# Mutating a minibinder against a Planctomycetaceae ACT domain-containing protein

The target is an ACT domain-containing protein from Planctomycetaceae.

Target sequence: MSLERDDEAPSGGGSKTTAPPPPGDGDADSSGGGVGTIAPPRTARGRDWAALRQFSVFLENRVGKLADLTRTLEEAGLRIVGLSIQDAADSAVARLIVDDYERAHELFELSGFCTFESDVVVVELPNVDSPITDACRTLLRAELDVHYAYTIALPDTPRGGLAIYVDDVDLALAVLGNSRLTVVTEGDLKSRFD

Starting minibinder sequence: NEEEILILEKLMLILFRYLPKGVTPSREDFKKDMGDGFSEEALDELFEMFLEVYEEFRDDGDFSESEALEAFKEIVKQHPEDFRRFRRRR

This is the structural model for those sequences.
């Protein structure tokens, strides 16, 4: 194995409008990007601003790296809105929602953290007896696979919100749009902290 | 897509679960850690590719976590049809 060009910066964390989810069963394949109806598709735009982008930050030395992570965000004036940690022995993955995605993305690009990005759906927790159950049930009735969820802090919303990772974000957003749950978009989140 | 990113997260977690132990996971351990929702063929392919990255990461002192992540990203992108939930139900 050759390591001469070993400082390849993994720039995988970009905001790709490209969640052109290949589940699309590759339509027009080729060269034209083949949009048969309109160009460019407006669904990508709706998806890009309707779901929140979550950072998954790998903490290979959990104690030291978590302290580094929180310090780095604090020094940049960024707020962690939601945090969920999944352990793997001495290591962990920290799932984060940050108030300003673009600034967080730039920060992580320049940092030494190993990160992934993914879309989550965020809803305000409703004023009912079992708000988390109600939110999850709404998605489960549509046969969405909810892989995990965690609560988040929202200003102006004393009960907070719930970040939900599902297998089909577009379907989830459509289902929630026909429900009484309020979806928090990325723009909404940022404006709540302005 | 969302399932590909979840698979990527799982591959990285499995890497770091076994690396500190100095033990290469068995095929059965890998399949258990990946969980349900994959065809046996997909799991076998993923395991072979995981092993190539895992052994290189373990054996090469200069191989970084970011390089493992990029290798796994490439693997997941190249095999998207094997990981769709719909296909595993045929």
């Amino acid at each position: 194995m050759s390591l001469e060009r070993d400082d390849e910066a993994p720039s995988g964390g970009g905001s790709k409008t490209t969640a052109p989810p290949p589940p699309g069963d590759g339509d027009a394949d080729s060269s034209g990007g083949g949009v048969g109806t309109i160009a460019p598709p407006r669904t990508a735009r709706g998806r890009d601003w309707a779901a929140l982008r979550q950072f998954s930050v790998f903490l290979e030395n959990r104690v030291g790296k978590l302290a580094d992570l929180t310090r780095t965000l604090e020094e940049a004036g960024l707020r962690i809105v939601g945090l969920s940690i999944q352990d793997a022995a001495d290591s962990a993955v920290a799932r984060l929602i940050v108030d300003d995605y673009e600034r967080a993305h730039e920060l992580f690009e320049l940092s030494g953290f190993c990160t992934f990005e993914s879309d989550v759906v965020v809803v305000e927790l409703p004023n009912v007896d079992s708000p988390i159950t109600d939110a999850c049930r709404t998605l489960l009735r549509a046969e969405l696979d909810v892989h995990y969820a965690y609560t988040i802090a929202l200003p102006d919303t004393p009960r907070g919100g719930l970040a939900i990772y599902v297998d089909d974000v577009d379907l989830a957003l459509a289902v929630l749009g026909n429900s009484r749950l309020t979806v928090v978009t990325e723009g909404d989140l940022k404006s709540r902290f302005d | 897509n969302e399932e590909e990113i979840l698979i990527l997260e799982k591959l990285m977690l499995i890497l770091f679960r076994y690396l500190p132990k100095g033990v290469t996971p068995s095929r059965e351990d890998f399949k258990k850690d990946m969980g349900d929702g994959f065809s046996e063929e997909a799991l076998d392919e993923l395991f072979e590719m995981f092993l190539e990255v895992y052994e290189e990461f373990r054996d090469d002192g200069d191989f970084s976590e970011s390089e493992a992540l990029e290798a796994f990203k490439e693997i997941v992108k190249q095999h998207p049809e094997d990981f769709r939930r719909f296909r595993r139900r045929r």

All structures and binding effects described here come from computed predictions, not from measurements.

## Asp62 to Lys and Lys73 to Ile

The first candidate mutates binder Asp62, in a loop, and Lys73, in helix 4. Neither touches the target consistently. The predicted change in binding is a decrease, so the starting sequence remains the working design.

The mutant cannot be placed on the target with confidence. No direct contact explains this, although reversing one charge and removing another might disturb the binder itself.

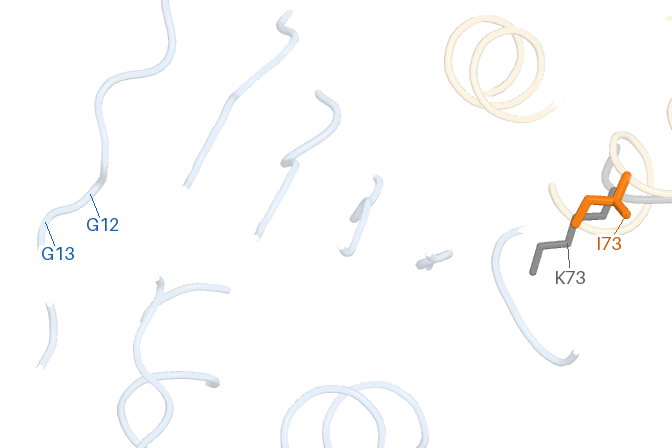
Lys73 to Ile near target Gly12 and Gly13, with the old side chain in gray, the new one in orange and target residues in blue. These views use one predicted model apiece and draw its polar contacts as dashes; a bond that most other predictions lack is treated as absent in the text.

## Glu2 to Asn and Glu3 to Arg

At the start of binder helix 1, Glu2 rests against target Tyr165 and Val169, makes a backbone hydrogen bond to Tyr165, and lies near Asp119. Glu3 lies against target Asp167. The two mutations are predicted to improve binding, and both enter the working design.

The binder shifts. Asn2 keeps the Tyr165 interactions and adds hydrogen bonds to the backbone of target Asp119 and Val166, while Arg3 only grazes His147 and Asp167. Each glutamate had faced an aspartate, so relief of repulsion probably helps alongside the new bonds, though neither mutation can be credited alone.

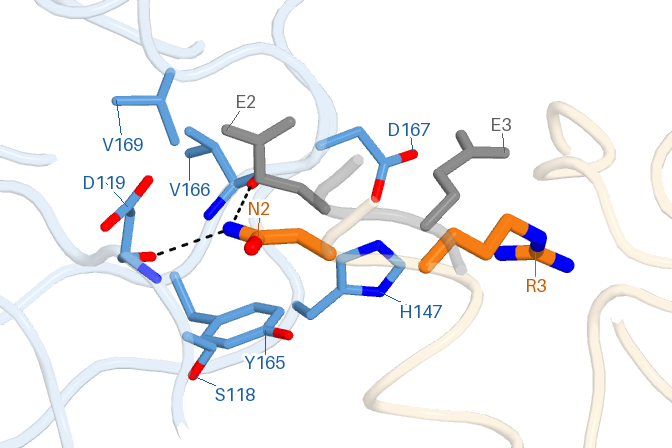
Glu2 to Asn and Glu3 to Arg, with target residues including Asp119, Tyr165, Val166 and Asp167.

## Asn2 to Pro and Leu69 to Tyr

Binder Asn2 makes the hydrogen bonds just described, and Leu69, in helix 4, lies against target Cys114 and Phe116. With proline and tyrosine in their places, affinity is expected to fall sharply. Neither is kept.

No reliable binding arrangement emerges. Proline lacks both asparagine's side-chain amide and a backbone NH, and tyrosine may be too large for the leucine site. Either could be responsible.

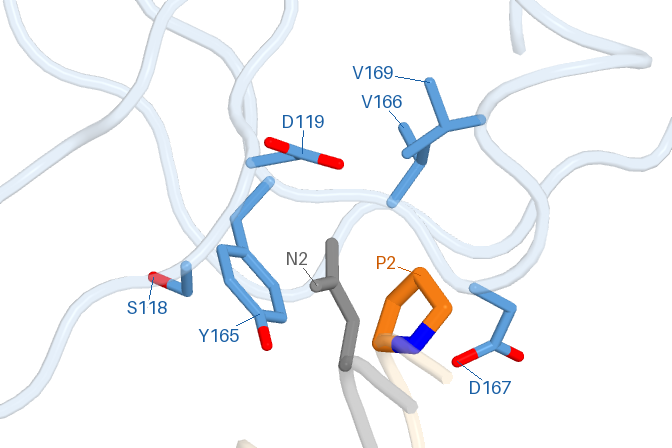
Asn2 to Pro beside target Asp119, Tyr165 and Val166.

## Glu70 to Arg

Binder Glu70, in helix 4, has no lasting target contact in the working design. With arginine there, the binder is predicted to perform about as before, and glutamate stays.

Arg70 also finds no steady partner, which probably explains why a full charge reversal matters so little.

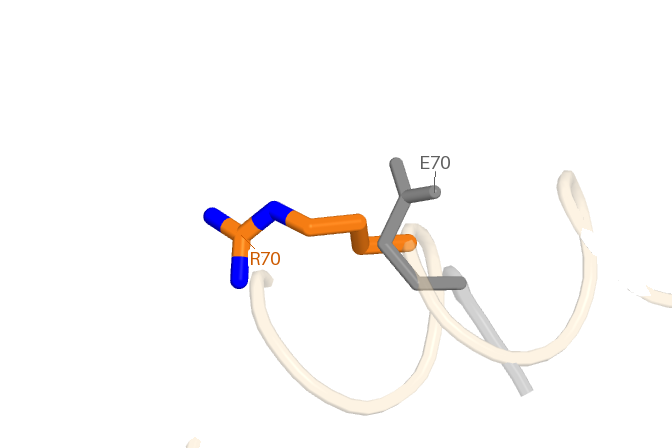
Glu70 to Arg, with no target residue close enough to be drawn.

## Leu69 to Asn

This candidate changes only binder Leu69, the neighbor of target Cys114 and Phe116. The computed effect is a decrease in binding, so leucine is retained.

Asn69 reaches the same residues, and binder Leu8 and Lys73 gain contact with Phe116, while binder Glu65 leaves Cys114. Touching a surface is not the same as suiting it: a polar amide probably pays for shedding water against this nonpolar patch and gains little in return.

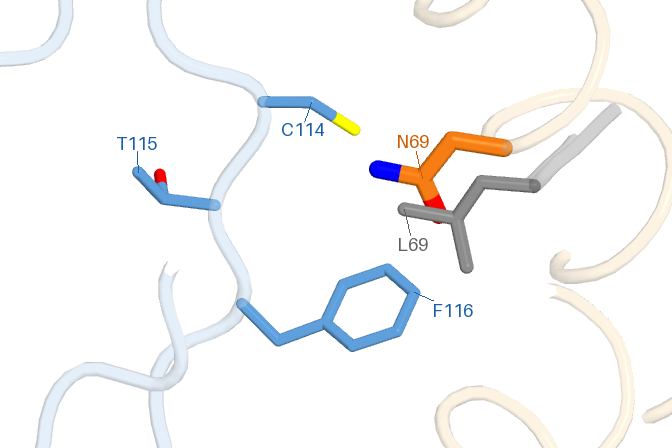
Leu69 to Asn beside target Cys114, Thr115 and Phe116.

## Asn2 to Leu

Leucine, similar in size but nonpolar, replaces binder Asn2, which hydrogen bonds to target Asp119, Tyr165 and Val166. This mutation is predicted to impair binding severely and is discarded.

The binder's position becomes uncertain. Because nothing else is mutated, the result points directly to position 2. Leucine's side chain cannot hydrogen bond to the target backbone, and its branched shape may also fit poorly.

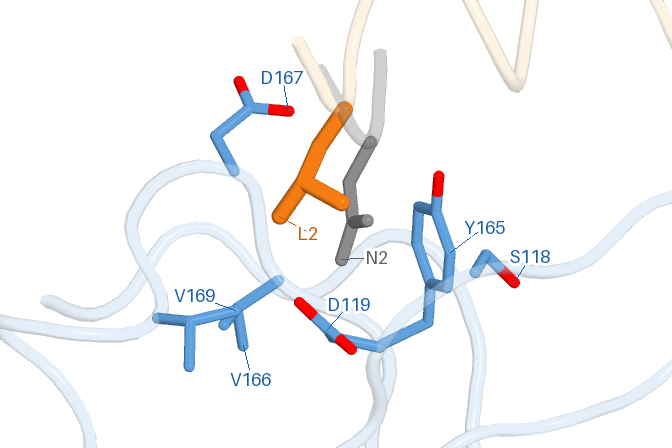
Asn2 to Leu among target Asp119, Tyr165, Val166 and Val169.

## Glu9 to Asp and Leu13 to Tyr

In binder helix 1, Glu9 forms a salt bridge with target Arg95 and lies across Val93 and Phe116. Leu13 nestles among target Gln86, Ala88, Ala92 and Val93. With both mutations, affinity is expected to drop, and the working design stands.

Asp9 preserves the salt bridge and the Phe116 contact, but neither new residue reaches Val93, and Tyr13 also misses Ala92. A shorter acid and a bulkier ring probably cover this nonpolar surface less well, despite contacts gained elsewhere. Their separate effects are unknown.

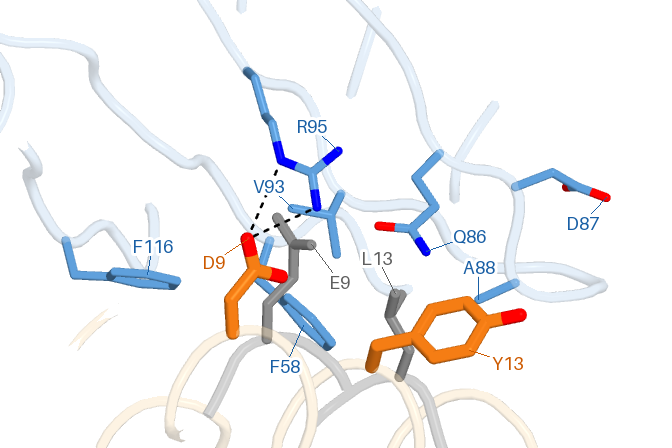
Glu9 to Asp and Leu13 to Tyr, with target residues including Gln86, Ala88, Val93, Arg95 and Phe116.

## Asn2 to Glu and Arg17 to Asn

Here binder Asn2, with its hydrogen bonds to the target backbone, reverts to glutamate. Arg17, which only brushes target Ala88 from helix 1, becomes asparagine. In the prediction this candidate underperforms the working design, and it is set aside.

Glu2 keeps the Tyr165 bond but loses those to Asp119 and Val166, and again brings negative charge near Asp119. Asn17 makes only glancing contact with target Ala88 and Ala89. Position 2 is the likelier cause, though it is not isolated.

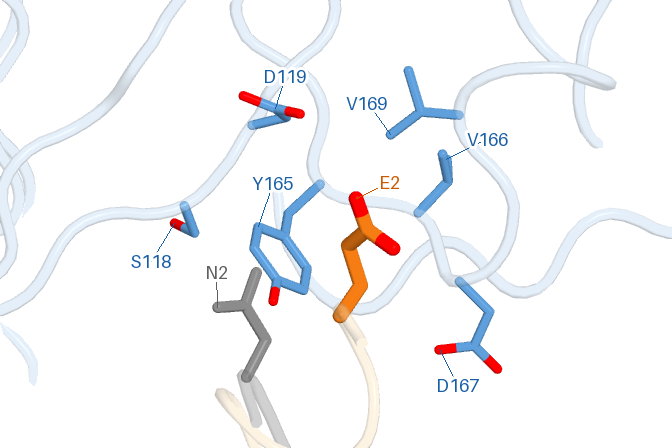
Asn2 to Glu near target Asp119, Tyr165 and Asp167.

## Arg87 to Tyr

Binder Arg87 sits in a loop near the chain's end, without a steady target partner. The predicted change in binding with tyrosine is essentially none, so arginine stays.

Tyr87 does settle against target His147. An added contact from a possibly mobile tail may simply be worth little.

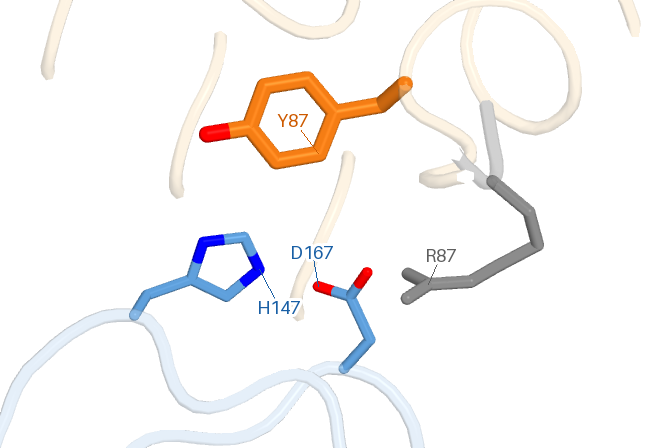
Arg87 to Tyr near target His147 and Asp167, with the old binder laid onto the new pose.

## Asn2 to Met and Arg87 to Asn

This candidate replaces both the hydrogen-bonding Asn2 and the unengaged Arg87 of the binder. The pair is predicted to weaken binding and is not adopted.

The binder shifts, and Asn87 has no steady contact. Met2 spreads over target Asp119, Tyr165, Asp167 and Val169 and keeps the backbone bond to Tyr165, but loses the bonds to Asp119 and Val166. Every replacement tried for Asn2 accompanies a predicted loss, suggesting that this site favors a small, neutral amide.

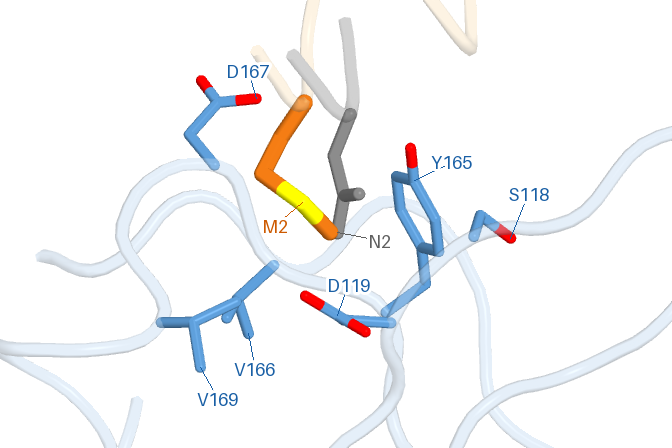
Asn2 to Met beside target Asp119, Tyr165, Asp167 and Val169.

## Leu6 to Tyr and Phe16 to Met

On binder helix 1, Leu6 touches target His147 and Phe16 touches target Phe58. With these mutations, affinity is expected to rise, and both join the working design.

In a shifted pose, Tyr6 meets target His147, Tyr148 and Tyr165, while Met16 meets Phe58 and Ser91. A ring plausibly suits the aromatic cluster, and flexible methionine may adapt well beside Phe58, but the credit cannot be divided. Binder Glu65 loses contact with Phe58, as it does in several neutral and weaker candidates, so that contact seems a poor guide.

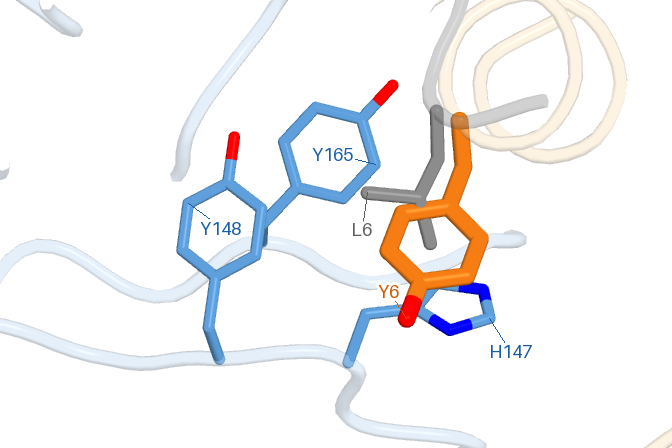
Leu6 to Tyr beside target His147, Tyr148 and Tyr165, with the old binder laid onto the new pose.

## Arg3 to Tyr

Binder Arg3 now lies against target Asp167 and forms a salt bridge with it. With tyrosine substituted, the binder is predicted to match the working design, which keeps arginine.

The pose moves, and Tyr3 touches Asp167 without the charge pairing. The bridge therefore seems dispensable, perhaps because water competes for both charges.

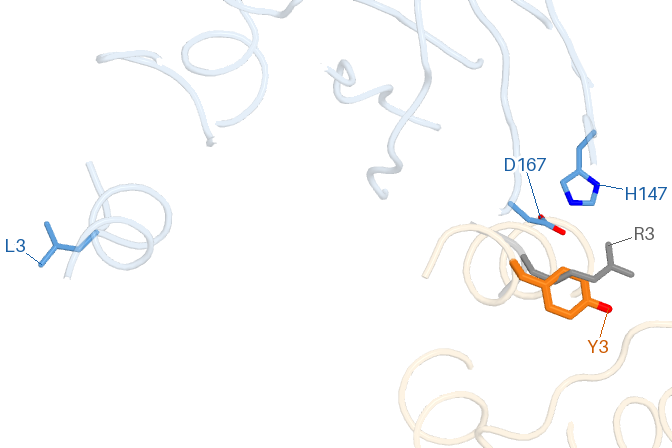
Arg3 to Tyr with target Leu3, His147 and Asp167.

## Arg17 to His and Arg84 to Phe

Neither binder Arg17, in helix 1, nor Arg84, in a loop, holds a steady target contact at this stage. The computed result of mutating both is a decrease in binding, and the arginines remain.

The binder shifts: His17 grazes target Ala89, Phe84 finds no lasting partner, and binder Phe86 reaches target Asp145. These contacts do not explain the loss. Removing positive charge opposite an acidic target is one possible cause.

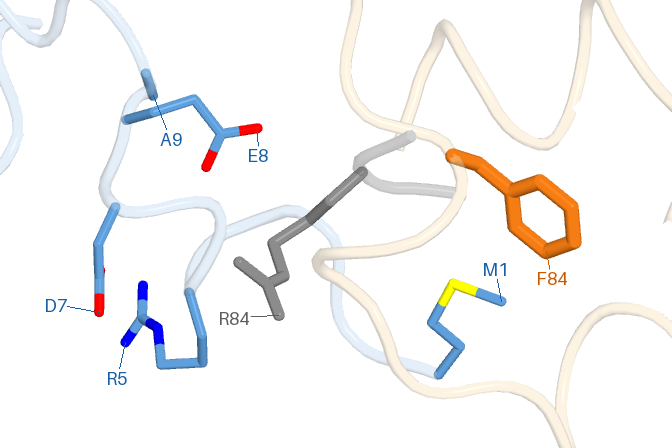
Arg84 to Phe near target Met1, Arg5, Asp7, Glu8 and Ala9.

## Ile5 to Leu

Binder Ile5, in helix 1, rests on target Phe116 and Ser118. Changing it to its isomer leucine is predicted to strengthen binding, and the mutation is carried forward.

Leu5 touches the same residues, but the binder shifts and its Glu9 gains a hydrogen bond to target Ser56. Leucine branches farther from the backbone and generally favors helices more, which may let helix 1 seat better.

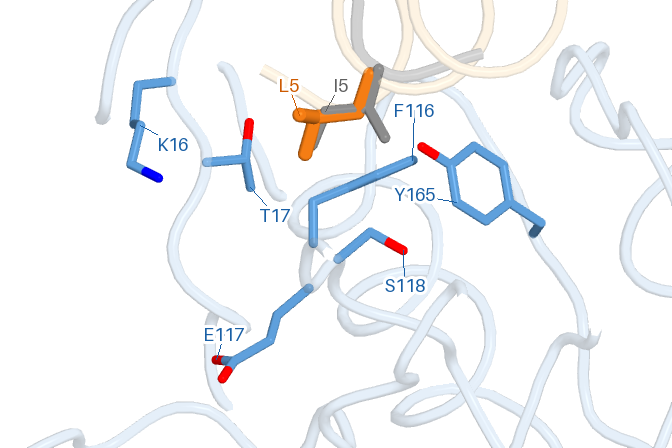
Ile5 to Leu, with target residues including Phe116, Glu117, Ser118 and Tyr165.

## Arg3 to Tyr and Glu74 to Asn

Binder Arg3 still pairs with target Asp167, while Glu74, in helix 4, has no regular contact. With both mutated, affinity is expected to stay about level, and neither change is kept.

Tyr3 lies against target His147 and Asp167, and Asn74 remains unengaged. Again the salt bridge appears replaceable.

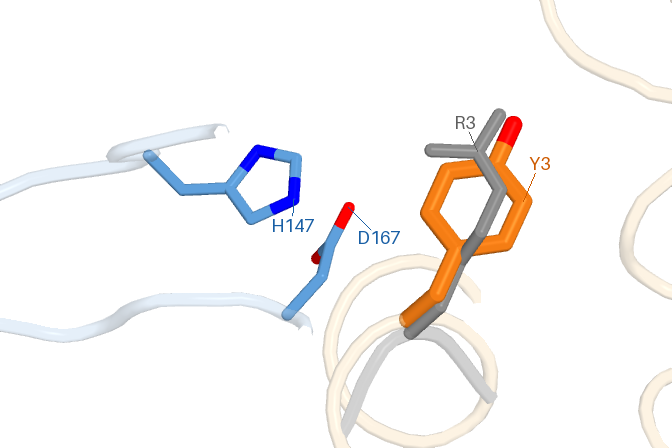
Arg3 to Tyr beside target His147 and Asp167.

## Asn1 to Ser

Binder Asn1 precedes helix 1 and makes no sustained target contact. The serine candidate is predicted to perform like the working design, so asparagine stays.

Ser1 is equally detached, which probably accounts for the tolerance.

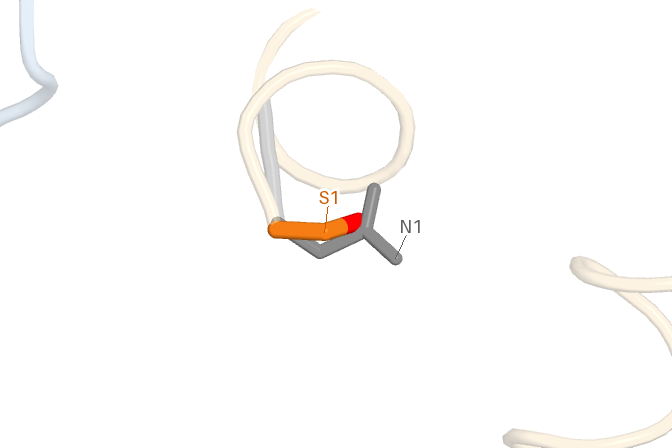
Asn1 to Ser, with no target residue near enough to show.

## What the predictions favor for this target

The best design carries Glu2 to Asn, Glu3 to Arg, Ile5 to Leu, Leu6 to Tyr and Phe16 to Met. It is predicted to bind far better than the starting design, with a confidently modelled interface.

Final sequence: NNRELYILEKLMLILMRYLPKGVTPSREDFKKDMGDGFSEEALDELFEMFLEVYEEFRDDGDFSESEALEAFKEIVKQHPEDFRRFRRRR

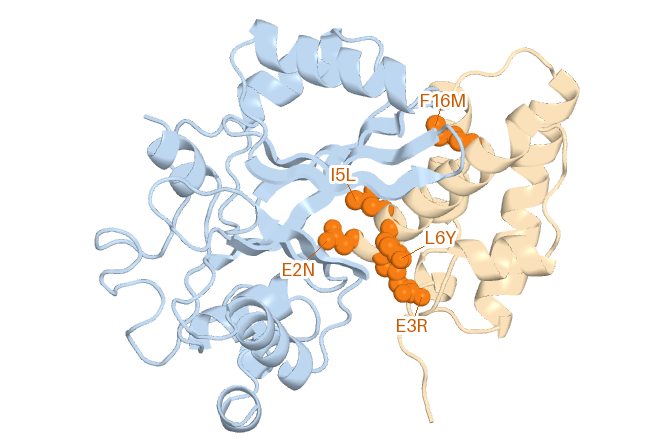
The final complex, with the target in pale blue, the binder in pale orange and the side chains that differ from the start as orange spheres.

Binder helix 1 carries most of the interface. At position 2, the predictions favor asparagine, which hydrogen bonds to the backbone of target Asp119 and Val166. Position 3 accepts arginine or tyrosine beside target Asp167. Leucine is preferred to isoleucine at position 5, against target Phe116 and Ser118.

Farther along, the predictions favor aromatic Tyr6 at target His147, Tyr148 and Tyr165, together with flexible Met16 at target Phe58. They also favor keeping the long acid Glu9, which reaches target Arg95 and Ser56, along with nonpolar Leu13 at target Ala92 and Val93. Both preferences rest on paired mutations. From helix 4, hydrophobic Leu69 covers target Cys114 and Phe116.

The predictions argue against acids facing target Asp119 and Asp167, nonpolar replacements for Asn2, a polar amide at position 69, and shortening Glu9 while enlarging Leu13. The single changes tried at binder positions 1, 70 and 87 make little predicted difference, but residues without steady contacts are not automatically free to change, as the pairs at positions 62 and 73 and at 17 and 84 suggest.